# Fitting a minibinder to a DUF4065 protein

This site on the DUF4065 domain-containing protein from Bacillales poses a problem of mixed chemistry. Its helices expose leucines, methionine and phenylalanines alongside lysines, glutamate and small polar residues. A binder has to cover the hydrophobic surface while leaving the polar groups either water or a partner. The structures and effects described here all come from prediction, and real binding may differ.

Target sequence: MSSRTIKNSSVPLSIELLFNNEKLDIMKTLCLLYAFSKDSRKRRTVSEIMFYYSLVNFDLIKLFETDEKFRYGVKPSPNLYFRFQSKINGILLNMLHLQFINLKGDITKKLDETIVQITSTGEEFIDELNSVFFSNLVFEYSQTLEKIKFSGSNLKVVKGVQQ

Starting binder, 75 residues in four helices: SAEDFFAIMQVIMEFLDILSEDQVRELADEFRELGDGGSPDEVIKRFARRNGLDEDDVERIVEKAVAVVERFKRQ

Backbone model:
């Protein structure tokens, strides 16, 4: 067997460099936009993207389970939502550069007024993936779109704002 | 570049088709804890057995991660 010897010290760094960068965040966001395009032709704002991204990827959909009371081990986390908010402009600009999306509006001013739409290039990229993980993610987004509607009150729940 | 994005995403997809994101962190932690004197093959074997995974699949994705990062890493 002529296999290359793997050095211990390079593996954790390699995994960190693969997964602690925005390429995975770009793909998770593109999967969401893909699910949006299959649901309806509705215009989607950056705020709506952050809402559904947070429900699925931060598991905040659990805040909307049938028992509206506090759930064991689940709690709103404004840190996660606001950390993603600090990254979303860079993610969207990279997606624009890759030609996966079109933007309408001023991304630097009002997230509620910035419209994001997947392009045919972005749709084709998702269609051509052979990835169980991303296919399941698209399905999970689609299910979440049917279960939870985007609204001001629901956004407050995700952000942890007291009513 | 776009070529770099696609090459890196291919490896990420291979990881995520075999491992959950939690398992990816677990694998990285086990290699980190092993230190320089340990056997990478022992970590791969143990990790694969514990998680019900094919040892060859785990070895392959680890090797691909190292290779792609070495190709694109900074000095």
């Amino acid at each position: 067997m002529s296999s290359r010897t793997i050095k211990n010290s390079s593996v954790p760094l390699s995994i960190e460099l693969l997964f602690n960068n925005e390429k995975l965040d770009i793909m998770k966001t593109l999967c969401l936009l893909y699910a949006f395009s299959k649901d309806s032709r509705k215009r989607r704002t950056v705020s709506e993207i952050m809402f559904y991204y947070s429900l699925v990827n931060f598991d905040l959909i659990k805040l909307f389970e049938t028992d509206e009371k506090f759930r064991y081990g689940v709690k709103p986390s404004p840190n996660l939502y606001f950390r993603f908010q600090s990254k979303i402009n860079g993610i969207l600009l990279n997606m624009l550069h890759l030609q996966f999306i079109n933007l309408k509006g001023d991304i630097t001013k009002k997230l509620d007024e910035t419209i994001v739409q997947i392009t045919s290039t972005g749709e084709e990229f998702i269609d051509e993936l052979n990835s169980v993980f991303f296919s399941n993610l698209v399905f999970e987004y689609s299910q979440t779109l049917e279960k939870i509607k985007f609204s001001g009150s629901n956004l407050k729940v995700v952000k942890g704002v007291q009513q | 570049s776009a070529e770099d994005f696609f090459a890196i995403m291919q490896v990420i997809m291979e990881f995520l088709d075999i491992l959950s994101e939690d398992q990816v962190r677990e694998l990285a932690d086990e290699f980190r804890e092993l230190g320089d004197g340990g056997s990478p093959d022992e970590v791969i074997k143990r990790f694969a057995r514990r998680n019900g995974l094919d040892e060859d699949d785990v070895e392959r994705i680890v090797e691909k991660a190292v290779a792609v990062v070495e190709r694109f890493k900074r000095q």

Mutated residues always belong to the binder, and the partners they touch belong to the target. Each trial modifies the best design so far, the incumbent, and its mutations carry forward only if it takes over that role.

## 1. Met9Gln/Ile12Val

On helix 1, Met9 lies against the target's Lys23, Met27 and Phe134, and Ile12 against Leu18 and Phe19. Predicted affinity is essentially unchanged. Gln9 keeps Met27 and shifts toward Phe125 and Leu129, while Val12 retains both partners. A neutral amide of similar length can apparently stand in for methionine.

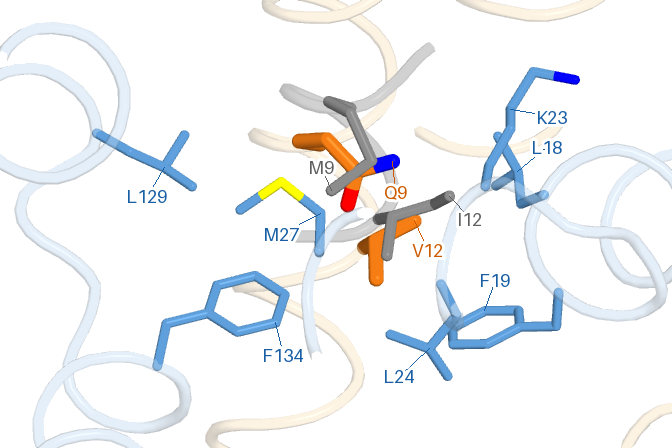
Met9Gln/Ile12Val near the target's Leu18, Phe19 and Met27, with old side chains gray, new ones orange and target residues blue. Dashes in these pictures mark polar contacts in a single prediction; some don't hold up in repeat predictions, and the text doesn't count them.

## 2. Met9Lys/Val24Asp

Met9, beside the target's Lys23 and Met27, changes along with Val24, which meets Phe19 from helix 2. The variant ranks far worse, and its placement on the target is too uncertain to assign contacts. Either new charge could be costly to bury against hydrophobic surface.

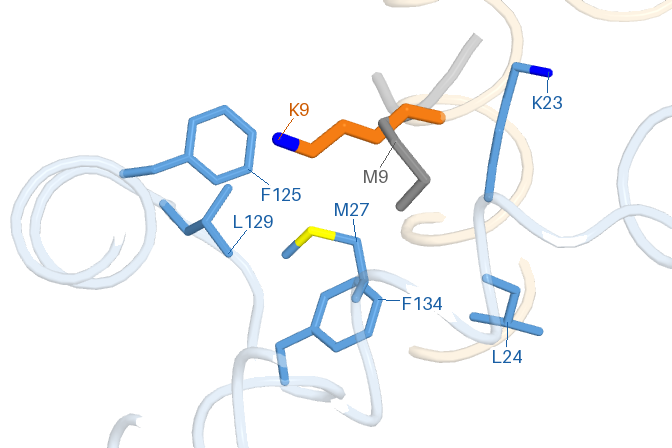
Met9Lys, overlaid on the earlier design's pose, near the target's Lys23, Met27 and Phe134.

## 3. Ile12His/Val62Leu

Ile12 covers the target's Leu18 and Phe19, while Val62 on helix 4 meets Ile6 and Val11. Predicted affinity decreases sharply. His12 keeps both partners, adds Leu24 and hydrogen-bonds to the Leu18 backbone, but Leu62 makes only marginal contact, and the binder's Phe15 and Leu27 lose Ile15. Burying a polar ring may cost more than the bond returns, or the longer leucine may disturb the fit.

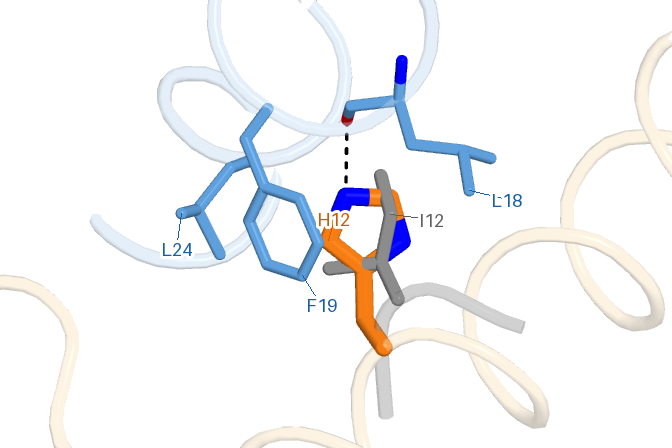
Ile12His beside the target's Leu18, Phe19 and Leu24.

## 4. Leu16Val/Gly38Gln

Leu16 on helix 1 rests against the target's Phe19 and Phe133, and the backbone of loop residue Gly38 hydrogen-bonds to Asn8. This pair underperforms in silico. Val16 still reaches both rings, but Asn8 loses its bonds to binder positions 35 and 38 and its contact with Leu34. The loop may need glycine's flexibility, though the shorter valine could also contribute.

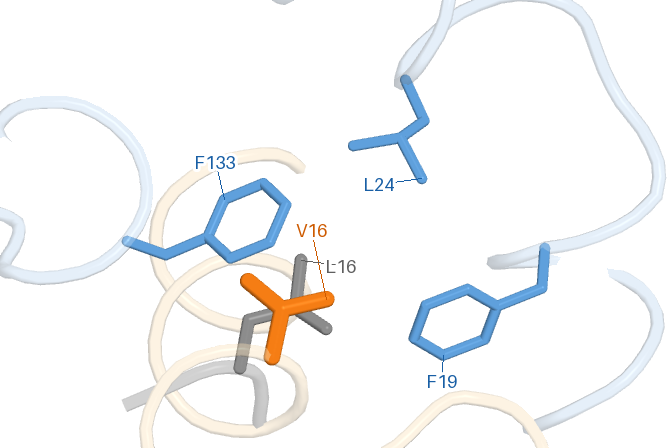
Leu16Val with the target's Phe19, Leu24 and Phe133.

## 5. Ala2Gly/Glu63Arg

Ala2 grazes the target's Leu98 from the start of helix 1, and Glu63 on helix 4 leans on Ile6. The ranking hardly moves. Arg63 keeps Ile6 and hydrogen-bonds to the target's Arg4 backbone, and the binder's Arg32 gains a salt bridge to Glu16. Competition from water may leave these additions worth little.

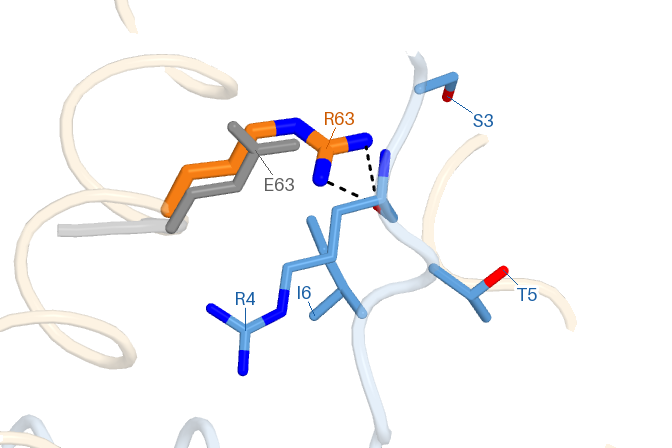
Glu63Arg alongside target residues Ser3 through Ile6.

## 6. Phe5Trp/Leu27Ile

Phe5 on helix 1 nestles among the target's Lys23, Ile26, Met27, Leu98, Phe100 and Phe125, while Leu27 on helix 2 touches Ile15. Predicted affinity stays level. Trp5 keeps all those partners except Phe100, and Ile27 only brushes Ile15. The pocket seems to accept a larger ring without evident benefit.

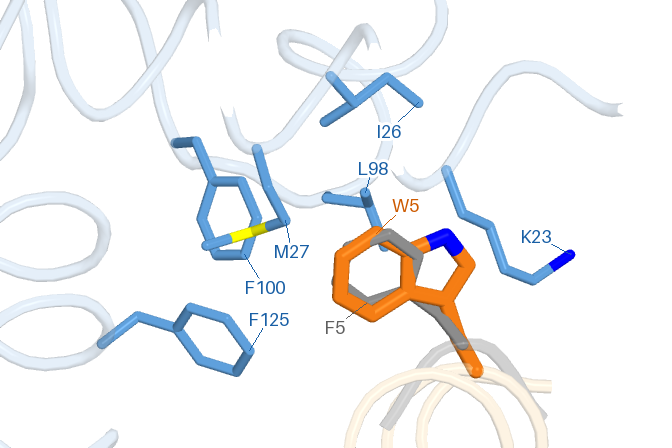
Phe5Trp among the target's Ile26, Met27, Leu98, Phe100 and Phe125.

## 7. Glu63Met/Glu70Asp

On helix 4, Glu63 touches the target's Ile6, whereas Glu70 has no lasting partner. The variant ties with the incumbent. Met63 keeps Ile6 and adds Arg4, and Asp70 remains outside the interface, suggesting that extra contact with this end of the target counts for little.

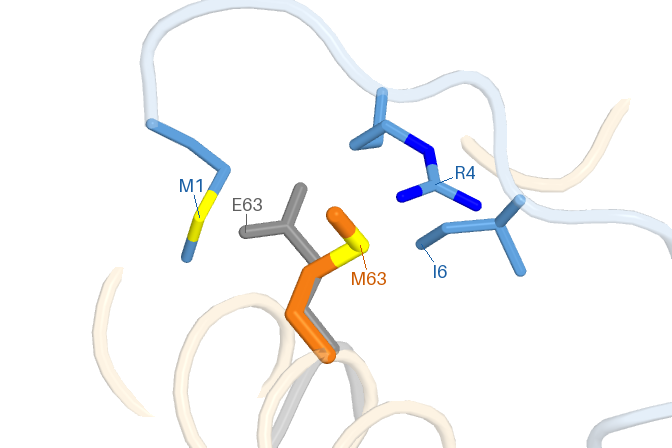
Glu63Met near the target's Met1, Arg4 and Ile6.

## 8. Ala2Arg/Ile12Val

Ala2 scarcely reaches the target's Leu98, and Ile12 sits against Leu18 and Phe19. Predicted affinity increases, making this the incumbent. Arg2 extends along Leu98, Phe100 and Thr121, hydrogen-bonding to Gln99 and the Leu98 backbone. Val12 keeps its partners, and the binder's Phe6 gains Glu128 and Leu129. Arginine's aliphatic stem and polar tip plausibly suit this mixed rim, although its effect is not isolated from valine's.

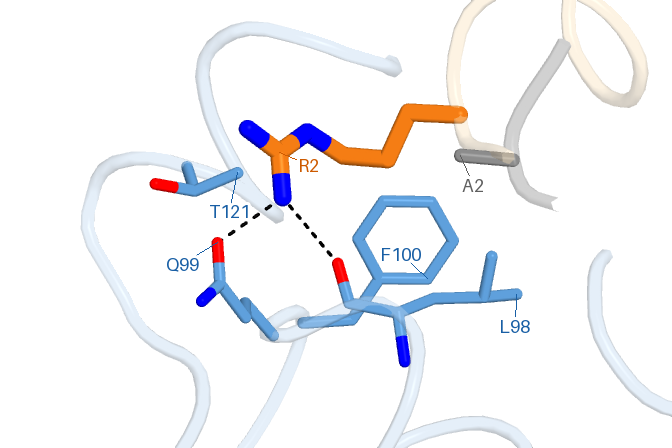
Ala2Arg with the target's Leu98, Gln99, Phe100 and Thr121.

## 9. Met13Gly/Arg32Tyr

Met13 on helix 1 contacts the target's Leu129 and Ser131, and Arg32 on helix 2 contacts Pro12. The pair outperforms the incumbent in silico and replaces it. Gly13 only skims the surface, Tyr32 lies against Pro12, and the binder's Ile8 and Gln10 gain Leu18 and Leu129, respectively. Removing bulk may let helix 1 settle, and aromatic rings often stack well on proline, so either mutation could be responsible.

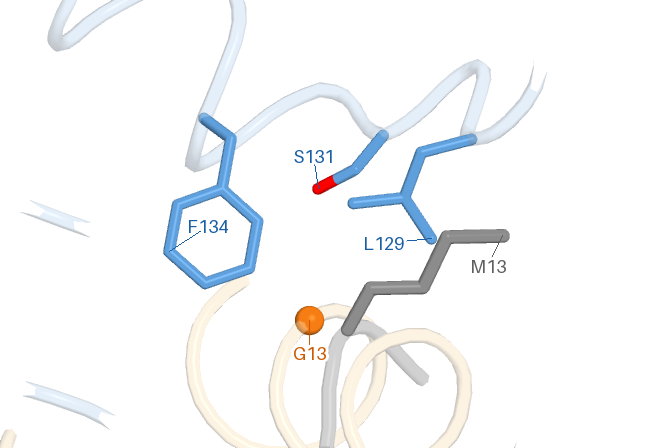
Met13Gly opposite the target's Leu129, Ser131 and Phe134.

## 10. Glu63Val/Val68Leu

In this incumbent, Glu63 forms a salt bridge with the target's Arg4 and touches Ile6, while Val68, also on helix 4, meets Leu18. The variant ranks better, and both mutations carry forward. Val63 has no persistent partner and Leu68 only grazes Leu18, though the binder's Val11 gains Leu18 and its Ala28 regains Pro12. The helices may have readjusted, but the contacts do not clearly explain the gain.

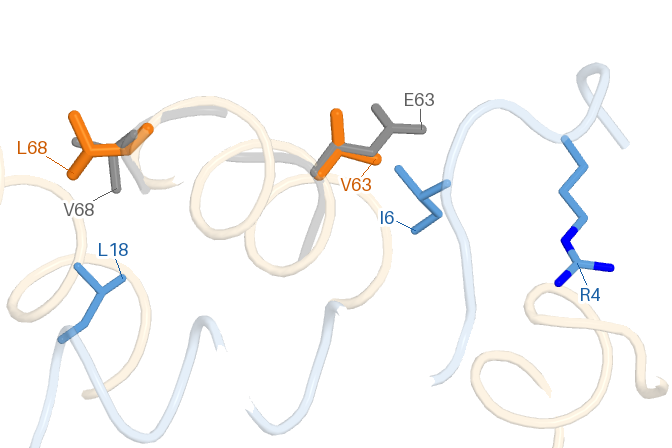
Glu63Val/Val68Leu with the target's Arg4, Ile6 and Leu18.

## 11. Val43Ile/Phe72Leu

Neither Val43 on helix 3 nor Phe72 on helix 4 consistently touches the target. Predicted affinity holds steady. Ile43 just reaches the target's Asn8 and Leu72 its Leu17, probably too lightly for these conservative swaps to matter.

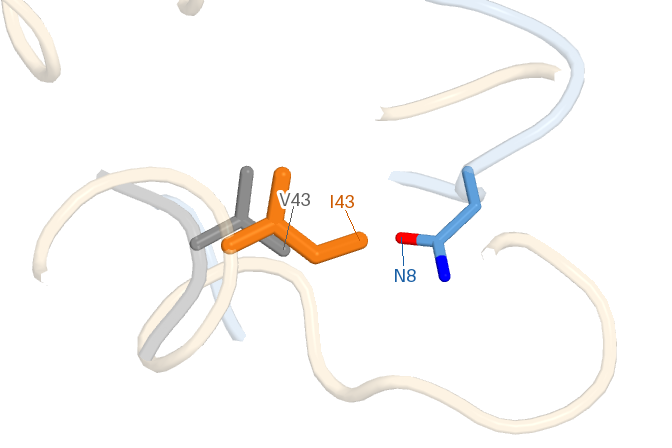
Val43Ile near the target's Asn8.

## 12. Ala28Val/Pro40Ser

Ala28 on helix 2 contacts the target's Pro12 and Ile15, and Pro40 on helix 3 brushes Asn8. The result is a draw. The target's Glu16 now engages the binder's Val28, Arg25 and Tyr32, but its Ser9 loses hydrogen bonds to the binder's Asp36. Gains and losses may cancel.

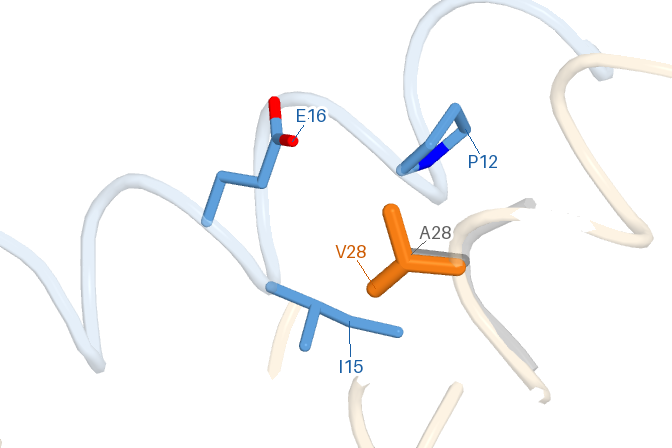
Ala28Val beside the target's Pro12, Ile15 and Glu16.

## 13. Ile8Asn/Leu16Ile

Along helix 1, Ile8 meets the target's Leu18 and Lys23, and Leu16 meets Phe19, Leu24 and Phe133. Predicted affinity is much lower. Asn8 hydrogen-bonds to Lys23 and the Leu18 backbone, but Ile16 loses Leu24 and the binder's Phe5 loses Leu98. The new bonds may not repay the loss of hydrophobic cover. Isoleucine also branches near the backbone, like the valine of trial 4, which may fit position 16 poorly.

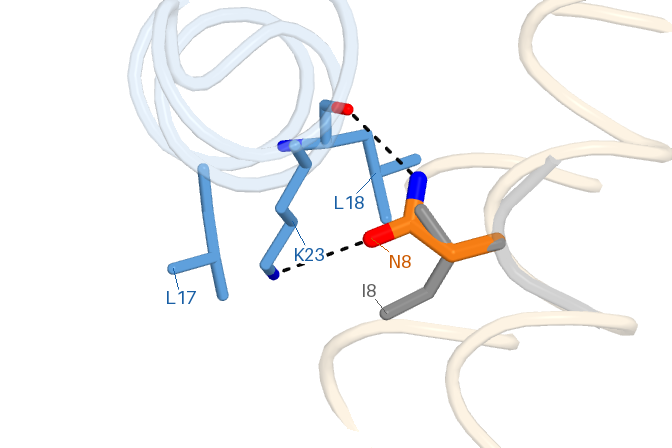
Ile8Asn with the target's Leu17, Leu18 and Lys23.

## 14. Gln10Lys/Pro40Ser

Gln10 on helix 1 rests on the target's Leu129, and Pro40 lightly touches Asn8. There is no real change in rank. Lys10 draws back from Leu129, while Ser40 hydrogen-bonds to the target's Ser3 backbone. Both positions look like tolerant edges of the interface.

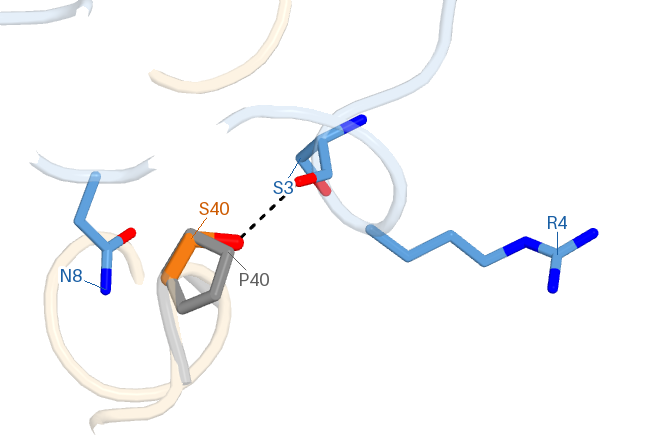
Pro40Ser near the target's Ser3, Arg4 and Asn8.

## 15. Met9Asp/Asp41Gln

Met9 now spans the target's Lys23, Met27, Leu129 and Phe134, while Asp41 on helix 3 has no regular partner. The design ranks worse. Asp9 leaves Lys23 and Met27 and hydrogen-bonds to Asn130 and Ser131, and the binder's Arg2 loses Leu98 and Gln99. With glutamine tolerated here and both charged replacements in losing variants, charge at position 9 is the likely problem.

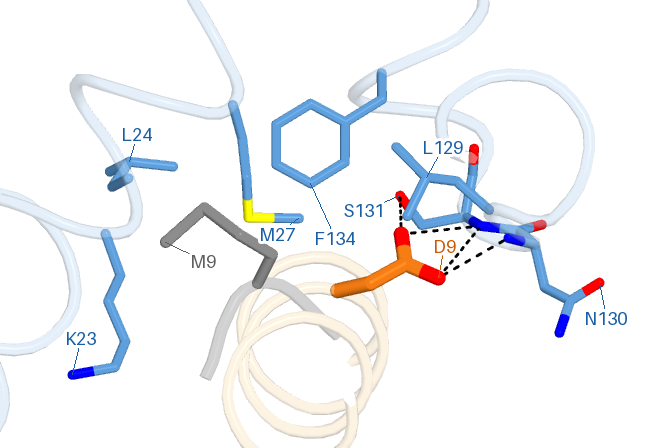
Met9Asp among the target's Lys23, Met27, Asn130, Ser131 and Phe134.

## 16. Ile8Val/Tyr32Phe

Ile8 touches the target's Leu18 and Lys23, and Tyr32 covers Pro12. Predicted affinity is about the same. Val8 keeps Leu18 but gives up Lys23, and Phe32 stays on Pro12. A smaller hydrophobe seems sufficient at position 8, and the tyrosine hydroxyl looks dispensable.

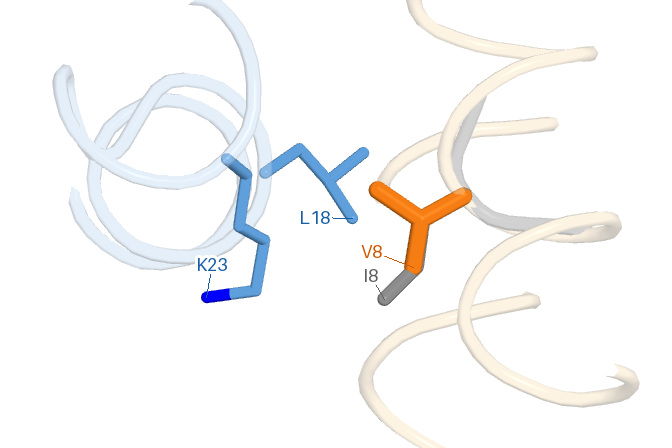
Ile8Val beside the target's Leu18 and Lys23.

## 17. Gly35Ser/Ala65Val

The backbone of loop residue Gly35 hydrogen-bonds to the target's Asn8, while Ala65 on helix 4 skims Ser14 and Leu18. In silico, the variant underperforms. Ser35 keeps the bond and Val65 contacts Ser14, Ile15 and Leu18, but the binder's Val11 loses Leu18 and its Asp36 loses Ser9. The Ser9 bonds also vanish in neutral trials, so crowding by valine or loop strain from serine seems a likelier cause.

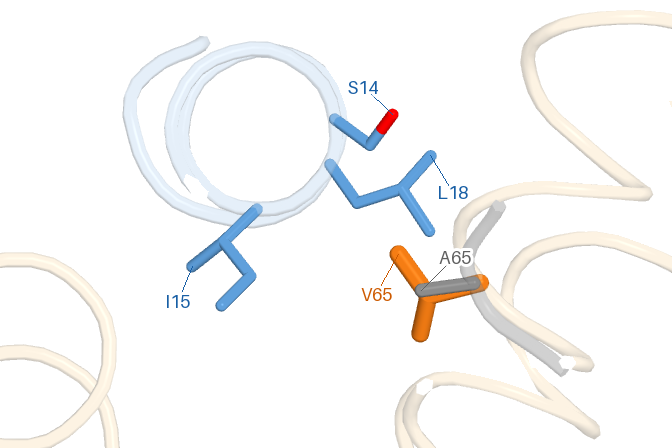
Ala65Val facing the target's Ser14, Ile15 and Leu18.

## 18. Phe31Trp/Tyr32Arg

On helix 2, Phe31 contacts the target's Asn8 and Val11, and Tyr32 its Pro12. The variant ranks level with the incumbent. Trp31 adds Pro12 and a hydrogen bond to Asn8, and Arg32 keeps Pro12 while forming a salt bridge with Glu16. These gains may offset the loss of the tyrosine ring and of the binder's Asp36 bonds to Ser9.

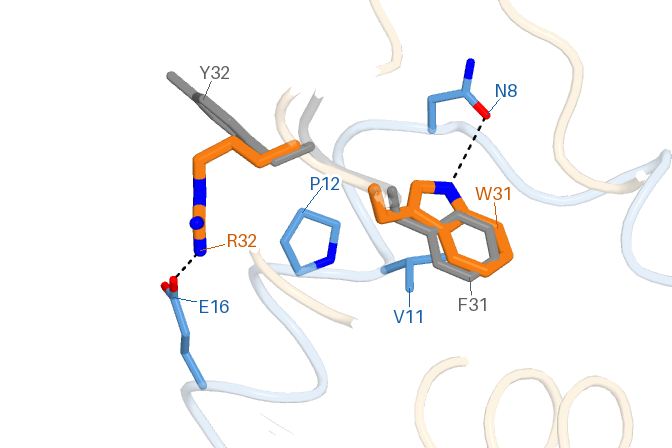
Phe31Trp/Tyr32Arg with the target's Asn8, Val11, Pro12 and Glu16.

## The final design

The best design is the incumbent from trial 10, carrying Ala2Arg/Ile12Val/Met13Gly/Arg32Tyr/Glu63Val/Val68Leu. It ranks far better than the start, and its interface is predicted with confidence.

Final sequence: SREDFFAIMQVVGEFLDILSEDQVRELADEFYELGDGGSPDEVIKRFARRNGLDEDDVERIVVKAVALVERFKRQ

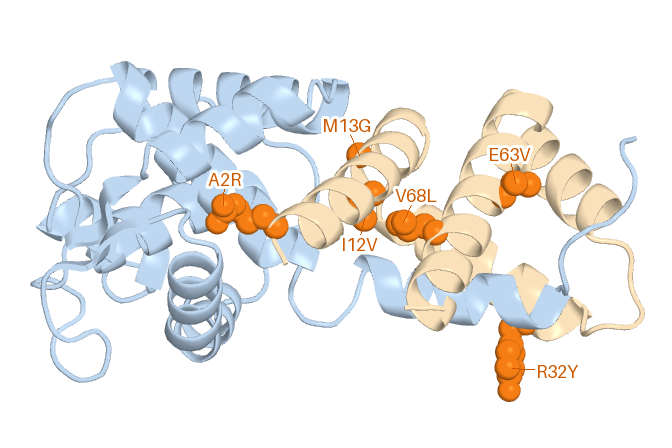
The final complex, with the target pale blue, the binder pale orange and side chains that differ from the start as orange spheres.

## What this target wants

The predictions favor a hydrophobic stripe along binder helix 1: an aromatic ring at 5, Phe6 against the target's Phe125 and Leu129, aliphatic residues at 8 and 12 against Leu18, a long uncharged chain at 9, and Phe15 and Leu16 around Phe19. Beside this stripe, the better designs carry arginine at 2, reaching the target's Leu98 and Gln99, and glycine at 13.

Elsewhere on the binder, they favor a nonpolar residue at 24, an aromatic at 31, and a ring or long chain at 32 to cover the target's Pro12. The best design also keeps loop glycines at 35 and 38, whose backbones bond to the target's Asn8, and compact side chains at 62 and 65. Positions 10, 40 and 63 appear permissive.

The predictions argue against charge at binder positions 9 or 24, polar groups at 8 or 12, branching near the backbone at 16, and added bulk at 35, 38, 62 or 65. Because the mutations come in pairs, these assignments remain inferences. Across the trials, though, new hydrogen bonds repeatedly fail to rescue variants that disturb the hydrophobic center.